Student: The target is a tetratricopeptide repeat protein from Pseudomonadota: MPTENVIQKSAALRGKGKFDDAIELIERSIHNIDPDTKVIAWLEAFRAAKEKGDQALTRKYAELVASEEPDMPSVQDYL

The starting antibody Fv is: VH: QVQLVQSGAEVKKPGASVKVSCKASGYSFNDRALHWVRQAPGQGLEWIGKIFIVEDSVHFNQKFEDRATLTVDRSTSTVYMELSSLRSEDTAVYYCAKGRRRERDYWGQGTTVTVSS VL: DIQMTQSPSSLSASVGDRVTITCRTSGNVKRRLAWYQQKPGKAPKLLIYNIDNLSDAVPSRFSGSGSGTDYTLTISSLQPEDFATYYCQHHNYGTSTFGGGTKVEIK

Tutor: All structures and binding effects here are computed predictions, with no experimental measurement behind them.

Student: Numbering each chain sequentially, what does VH S28N in CDR-H1 do?

Tutor: The starting design has no reliable pose, so Ser28 has no contacts to compare. Predicted affinity rises, and this mutant becomes the reference. Asn28 only grazes target Glu4 and Thr37, which hardly explains the gain.

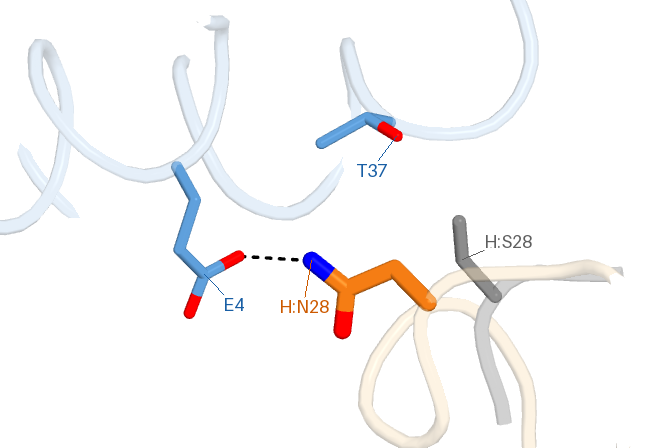
VH S28N, with the old side chain gray, the new one orange, and target Glu4 and Thr37 blue. Each close-up shows one of several predicted models, with close polar atoms joined by dashes; only those that persist from model to model count as bonds in the text.

Student: What about VL Y93P in CDR-L3?

Tutor: Tyr93 lies against target Asp71, Pro73 and Gln76. The modelled interface improves greatly, making this the reference. Pro93 still meets Asp71 and Gln76, while VL Arg32 gains a hydrogen bond to Gln76 and VL His91 settles against Asp71. VH Glu55 loses its packing with target Ser74. Proline may stiffen the loop in a shape that suits its neighbours.

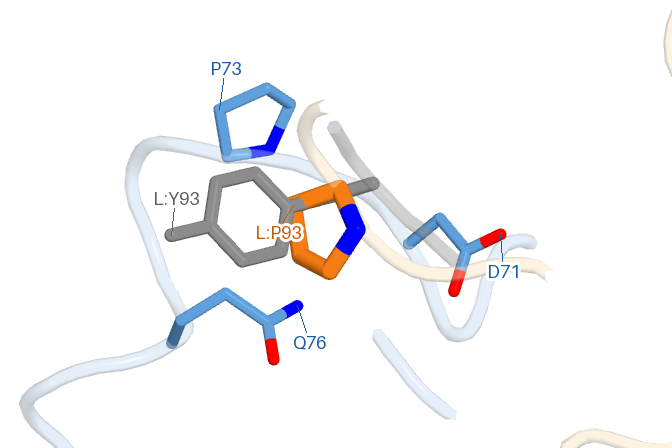
VL Y93P with target Asp71, Pro73 and Gln76.

Student: And VH V54I in CDR-H2?

Tutor: Val54 sits on a hydrophobic patch formed by target Ile40, Leu43 and Met72. The mutant is predicted to bind more weakly, so valine stays. Ile54 reaches the same residues, but contacts shift elsewhere, and VH Arg102 loses its hydrogen bond to the target's Ser67 backbone. The extra bulk may nudge the binder out of position.

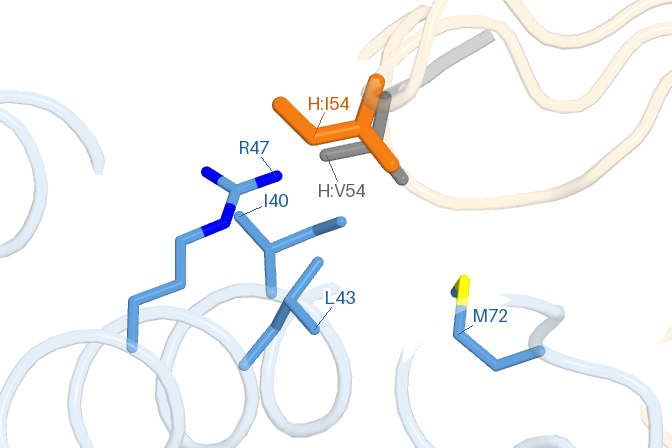
VH V54I with target Ile40, Leu43, Arg47 and Met72.

Student: How does VH R32H in CDR-H1 fare?

Tutor: Arg32 forms a salt bridge with target Glu68. Predicted affinity falls sharply, and no dependable pose emerges. Histidine is shorter and mostly uncharged, so it probably cannot replace that pairing.

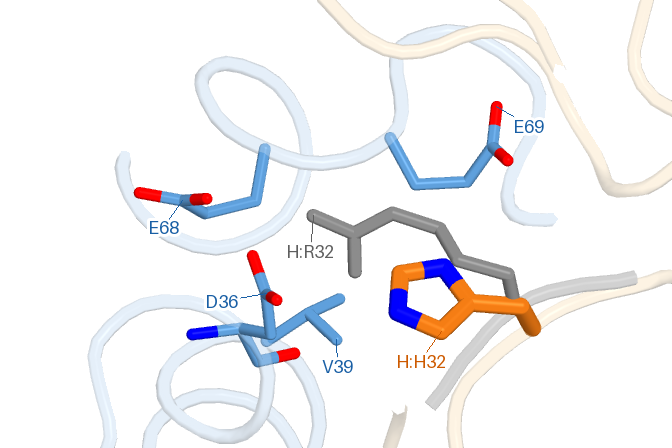
VH R32H laid onto the reference pose, with target Asp36, Val39, Glu68 and Glu69.

Student: What happens with VH V54L?

Tutor: This again replaces the valine touching target Ile40, Leu43 and Met72. The modelled interface deteriorates severely, leaving the binder's placement uncertain. Leucine is hydrophobic too, but it is longer and branches farther from the backbone, which suggests that shape matters here.

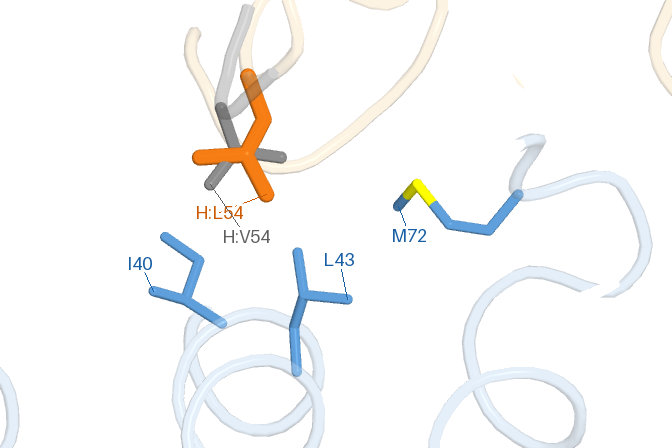
VH V54L with target Ile40, Leu43 and Met72.

Student: What does VL R32E in CDR-L1 do?

Tutor: This arginine makes a salt bridge with target Asp71 and a hydrogen bond to Gln76. The mutant is expected to be a weaker binder. Glu32 merely brushes target Pro70, and VL His91 loses its hold on Asp71, although VH Arg32 gains a salt bridge with target Glu69. A negative charge probably suits this acidic loop poorly.

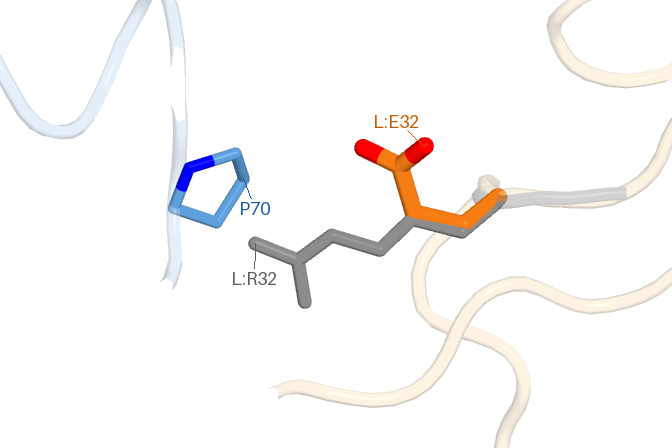
VL R32E near target Pro70, with the old binder laid onto the new pose.

Student: And VL R32K?

Tutor: The same links to target Asp71 and Gln76 are at stake. Predicted affinity falls steeply. Lys32 makes neither link and only skims target Pro70. Positive charge alone seems insufficient, and arginine's reach and branched hydrogen-bonding tip may be what counts. The contacts do not explain why lysine fares worse than glutamate.

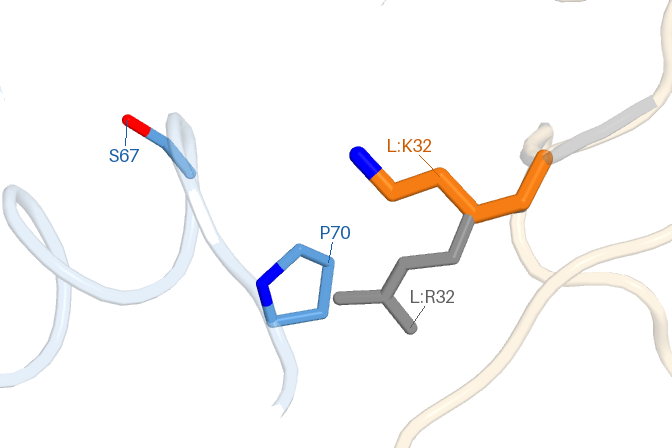
VL R32K near target Ser67 and Pro70, with the old binder laid onto the new pose.

Student: What comes of VH V54R?

Tutor: Starting from valine on target Ile40, Leu43 and Met72, this mutant is predicted to bind far more weakly. Arg54 keeps Ile40 and forms a salt bridge with target Glu4, but leaves Leu43 and Met72. CDR-H1 gains contacts, while VH Glu55 loses a hydrogen bond to target Ser74. The additions apparently cannot make up for valine's compact fit.

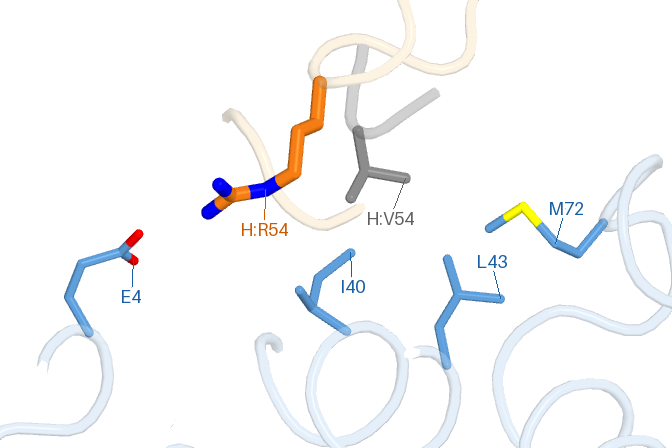
VH V54R with target Glu4, Ile40, Leu43 and Met72.

Student: How about VL N92V in CDR-L3?

Tutor: Asn92 has only a glancing contact with target Asp71. The modelled interface deteriorates. Val92 touches Asp71 just as lightly but, among other shifts, VL Arg32 loses its bonds to target Asp71 and Gln76. Position 92 may act by helping to arrange its neighbours.

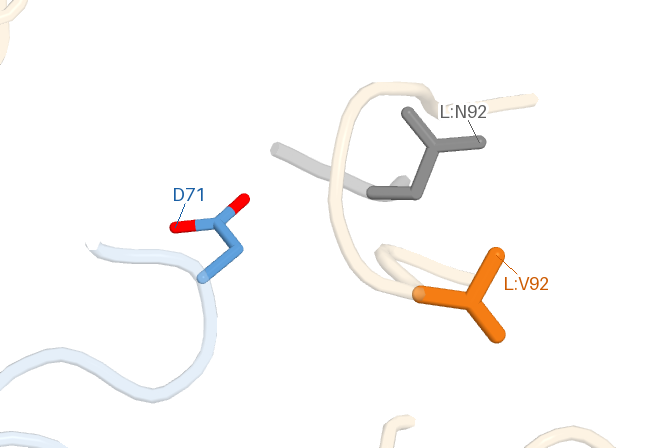
VL N92V with target Asp71.

Student: What is the effect of VL R32G?

Tutor: It removes the side chain bonded to target Asp71 and Gln76. A much weaker binder is expected. Gly32 has no consistent contact, and VL His91 also lets go of Asp71, though VH Lys98 pairs with target Asp36. All three replacements point to arginine as an anchor on this target loop.

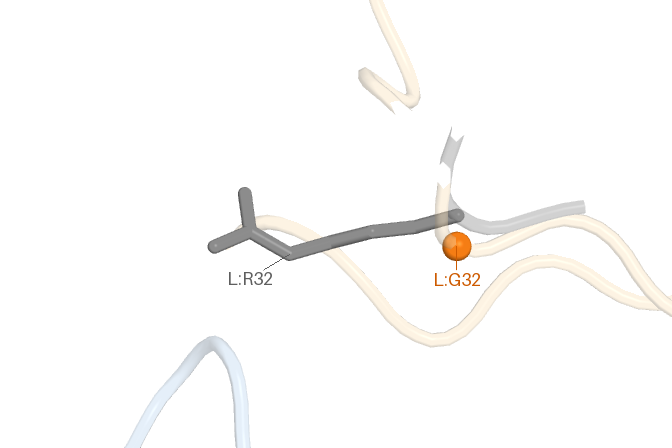
VL R32G, with the old binder laid onto the new pose and no target residue close enough to draw.

Student: And VL N92K?

Tutor: Asn92 sits at the edge of target Asp71. With lysine, predicted affinity falls. Despite its charge, Lys92 forms no salt bridge and only grazes Asp71. VH Arg101 gains a hydrogen bond to the target's Ser67 backbone, so the contacts leave the decline unexplained.

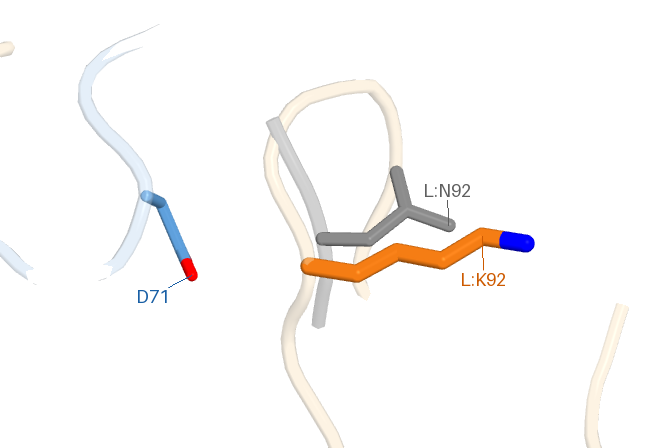
VL N92K with target Asp71.

Student: What about VL N92R?

Tutor: It replaces the same asparagine, lightly touching target Asp71. The mutant is predicted to bind more weakly. Arg92 engages Asp71 no better, and VL Arg32 loses its hydrogen bond to target Gln76. A long side chain here may disturb its surroundings without adding anything.

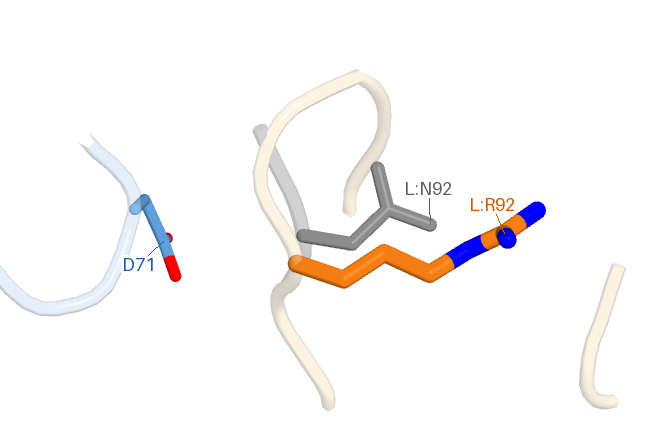
VL N92R with target Asp71.

Student: How does VH F52Y in CDR-H2 turn out?

Tutor: Phe52 rests against target Glu69, Asp71, Met72 and Pro73. Predicted affinity is about the same, so the reference keeps phenylalanine. Tyr52 preserves that packing and adds hydrogen bonds to Glu69 and the Asp71 backbone, while VH Val54 loses Met72. The gains and the loss may cancel.

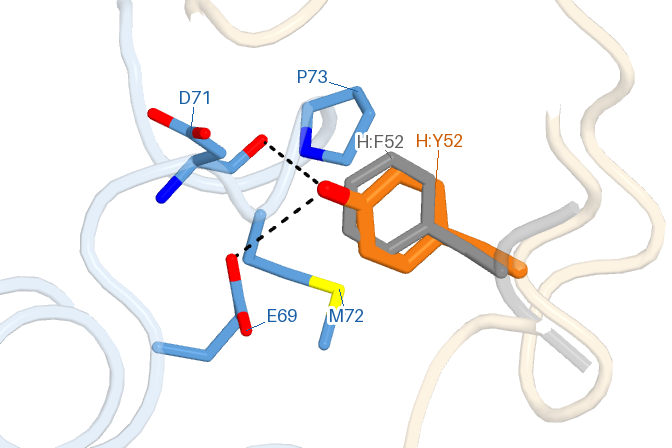
VH F52Y with target Glu69, Asp71, Met72 and Pro73.

Student: What happens with VL G94Y in CDR-L3?

Tutor: Gly94 makes no lasting contact with the target. The mutant is predicted to bind much more tightly and becomes the reference. Tyr94 lies against target Pro73, and the VH Val54 backbone gains a hydrogen bond to target Arg47. Aromatic rings pack well on proline, which probably helps outweigh two losses: VL Arg32's bond to target Gln76 and VL His91's packing with target Asp71.

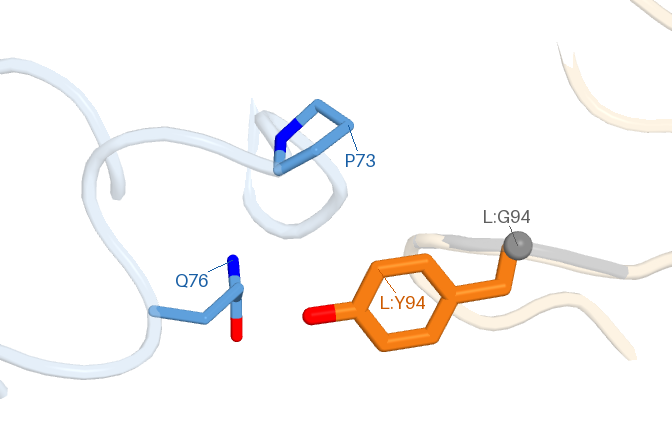
VL G94Y with target Pro73 and Gln76.

Student: And VH K50S in CDR-H2?

Tutor: Lys50 only just reaches target Asp71. The modelled interface deteriorates greatly. Ser50 has no stable contact, and the VH Val54 backbone bond to target Arg47 disappears, although VH Arg101 pairs with target Glu68. Lysine may supply useful positive charge near the acidic loop, or support CDR-H2.

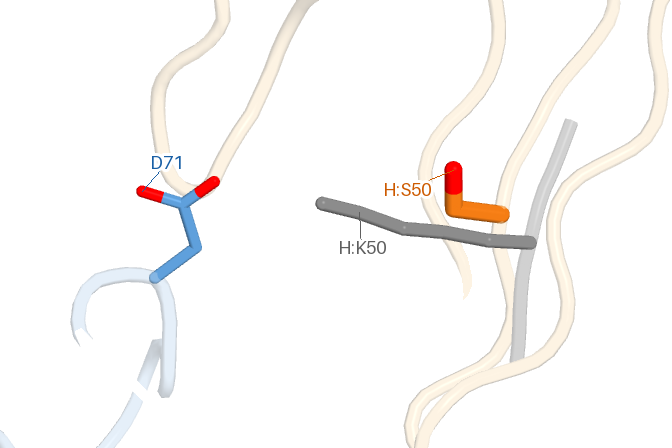
VH K50S with target Asp71.

Student: What does VL N92S do?

Tutor: Asn92 still just brushes target Asp71. Predicted affinity is essentially unchanged, and asparagine stays. Ser92 makes the same faint contact. Set beside valine, lysine and arginine, this suggests a preference for small polar residues, though those mutants came from an earlier reference.

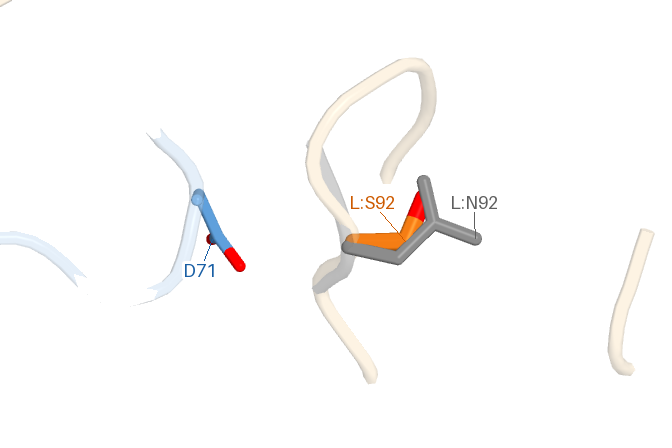
VL N92S with target Asp71.

Student: How about VH S57P in CDR-H2?

Tutor: Ser57 lightly touches target Pro73. This mutant is expected to be a far weaker binder. Pro57 holds no steady contact. VL Pro93 gains target Pro73, but VH Phe52 loses target Asp71, VH Val54 loses Met72, and VH Glu55 loses its bond to the Ser74 backbone. Proline probably distorts the CDR that carries all three.

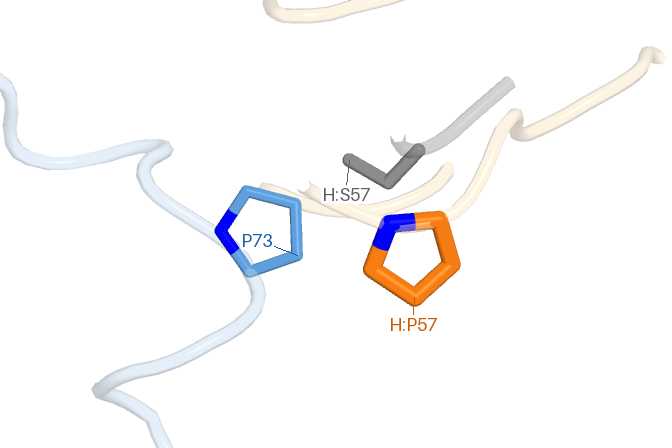
VH S57P with target Pro73.

Student: And VH D31S in CDR-H1?

Tutor: Asp31 packs against target Thr37 and hydrogen-bonds to it. The modelled interface is about as good as before, so the reference stands. Ser31 bonds to target Asp36 instead, and VH Arg32 gains a hydrogen bond to the target's Glu68 backbone. One polar arrangement seems to substitute for another.

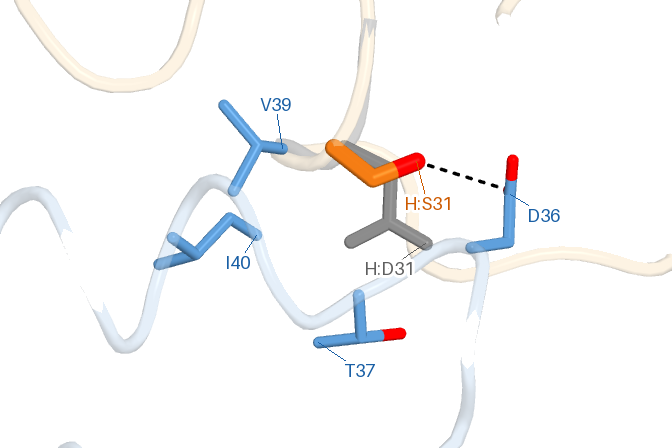
VH D31S with target Asp36, Thr37, Val39 and Ile40.

Student: Which design is best overall?

Tutor: The one carrying VH S28N, VL Y93P and VL G94Y. It has a confidently modelled interface and is predicted to bind far more tightly than the start: VH: QVQLVQSGAEVKKPGASVKVSCKASGYNFNDRALHWVRQAPGQGLEWIGKIFIVEDSVHFNQKFEDRATLTVDRSTSTVYMELSSLRSEDTAVYYCAKGRRRERDYWGQGTTVTVSS VL: DIQMTQSPSSLSASVGDRVTITCRTSGNVKRRLAWYQQKPGKAPKLLIYNIDNLSDAVPSRFSGSGSGTDYTLTISSLQPEDFATYYCQHHNPYTSTFGGGTKVEIK

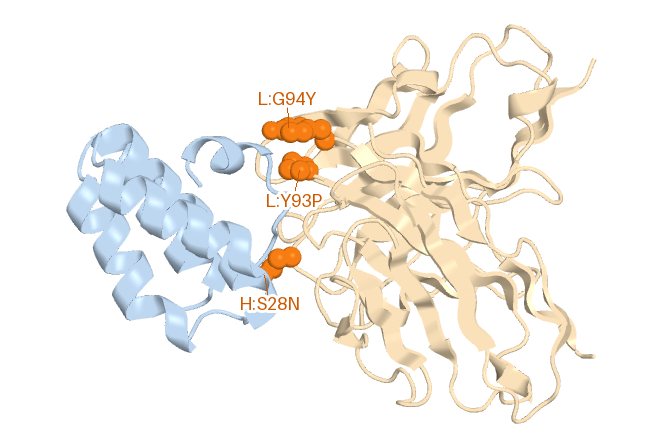
The final complex, with the target pale blue, the binder pale orange and the side chains that differ from the start as orange spheres.

Student: So what does this target want from a binder?

Tutor: The predictions favor gripping the target's Glu69 to Pro73 loop with both chains. Rings supply much of the packing: VH Phe52 spans the loop, with tyrosine tolerated, VL Tyr94 and VH His59 meet target Pro73, and VL Pro93 meets target Asp71 and Gln76. Asp71 also takes a salt bridge from VL Arg32 and a hydrogen bond from VL His91.

Beside that loop, the target's Ile40, Leu43 and Met72 patch favors a compact valine at VH 54, while VH Glu55 hydrogen-bonds to target Ser74. Small polar residues suit VH 28 and 31, near target Thr37. VH Lys50 is worth keeping, as is VH Arg32, which in the final model bonds to the target's Asp36 backbone.

The predictions argue against larger side chains at VH 54, proline at VH 57, replacing either Arg32, and hydrophobic or long basic residues at VL 92. Even a position that scarcely touches the target can matter, probably by supporting those that do.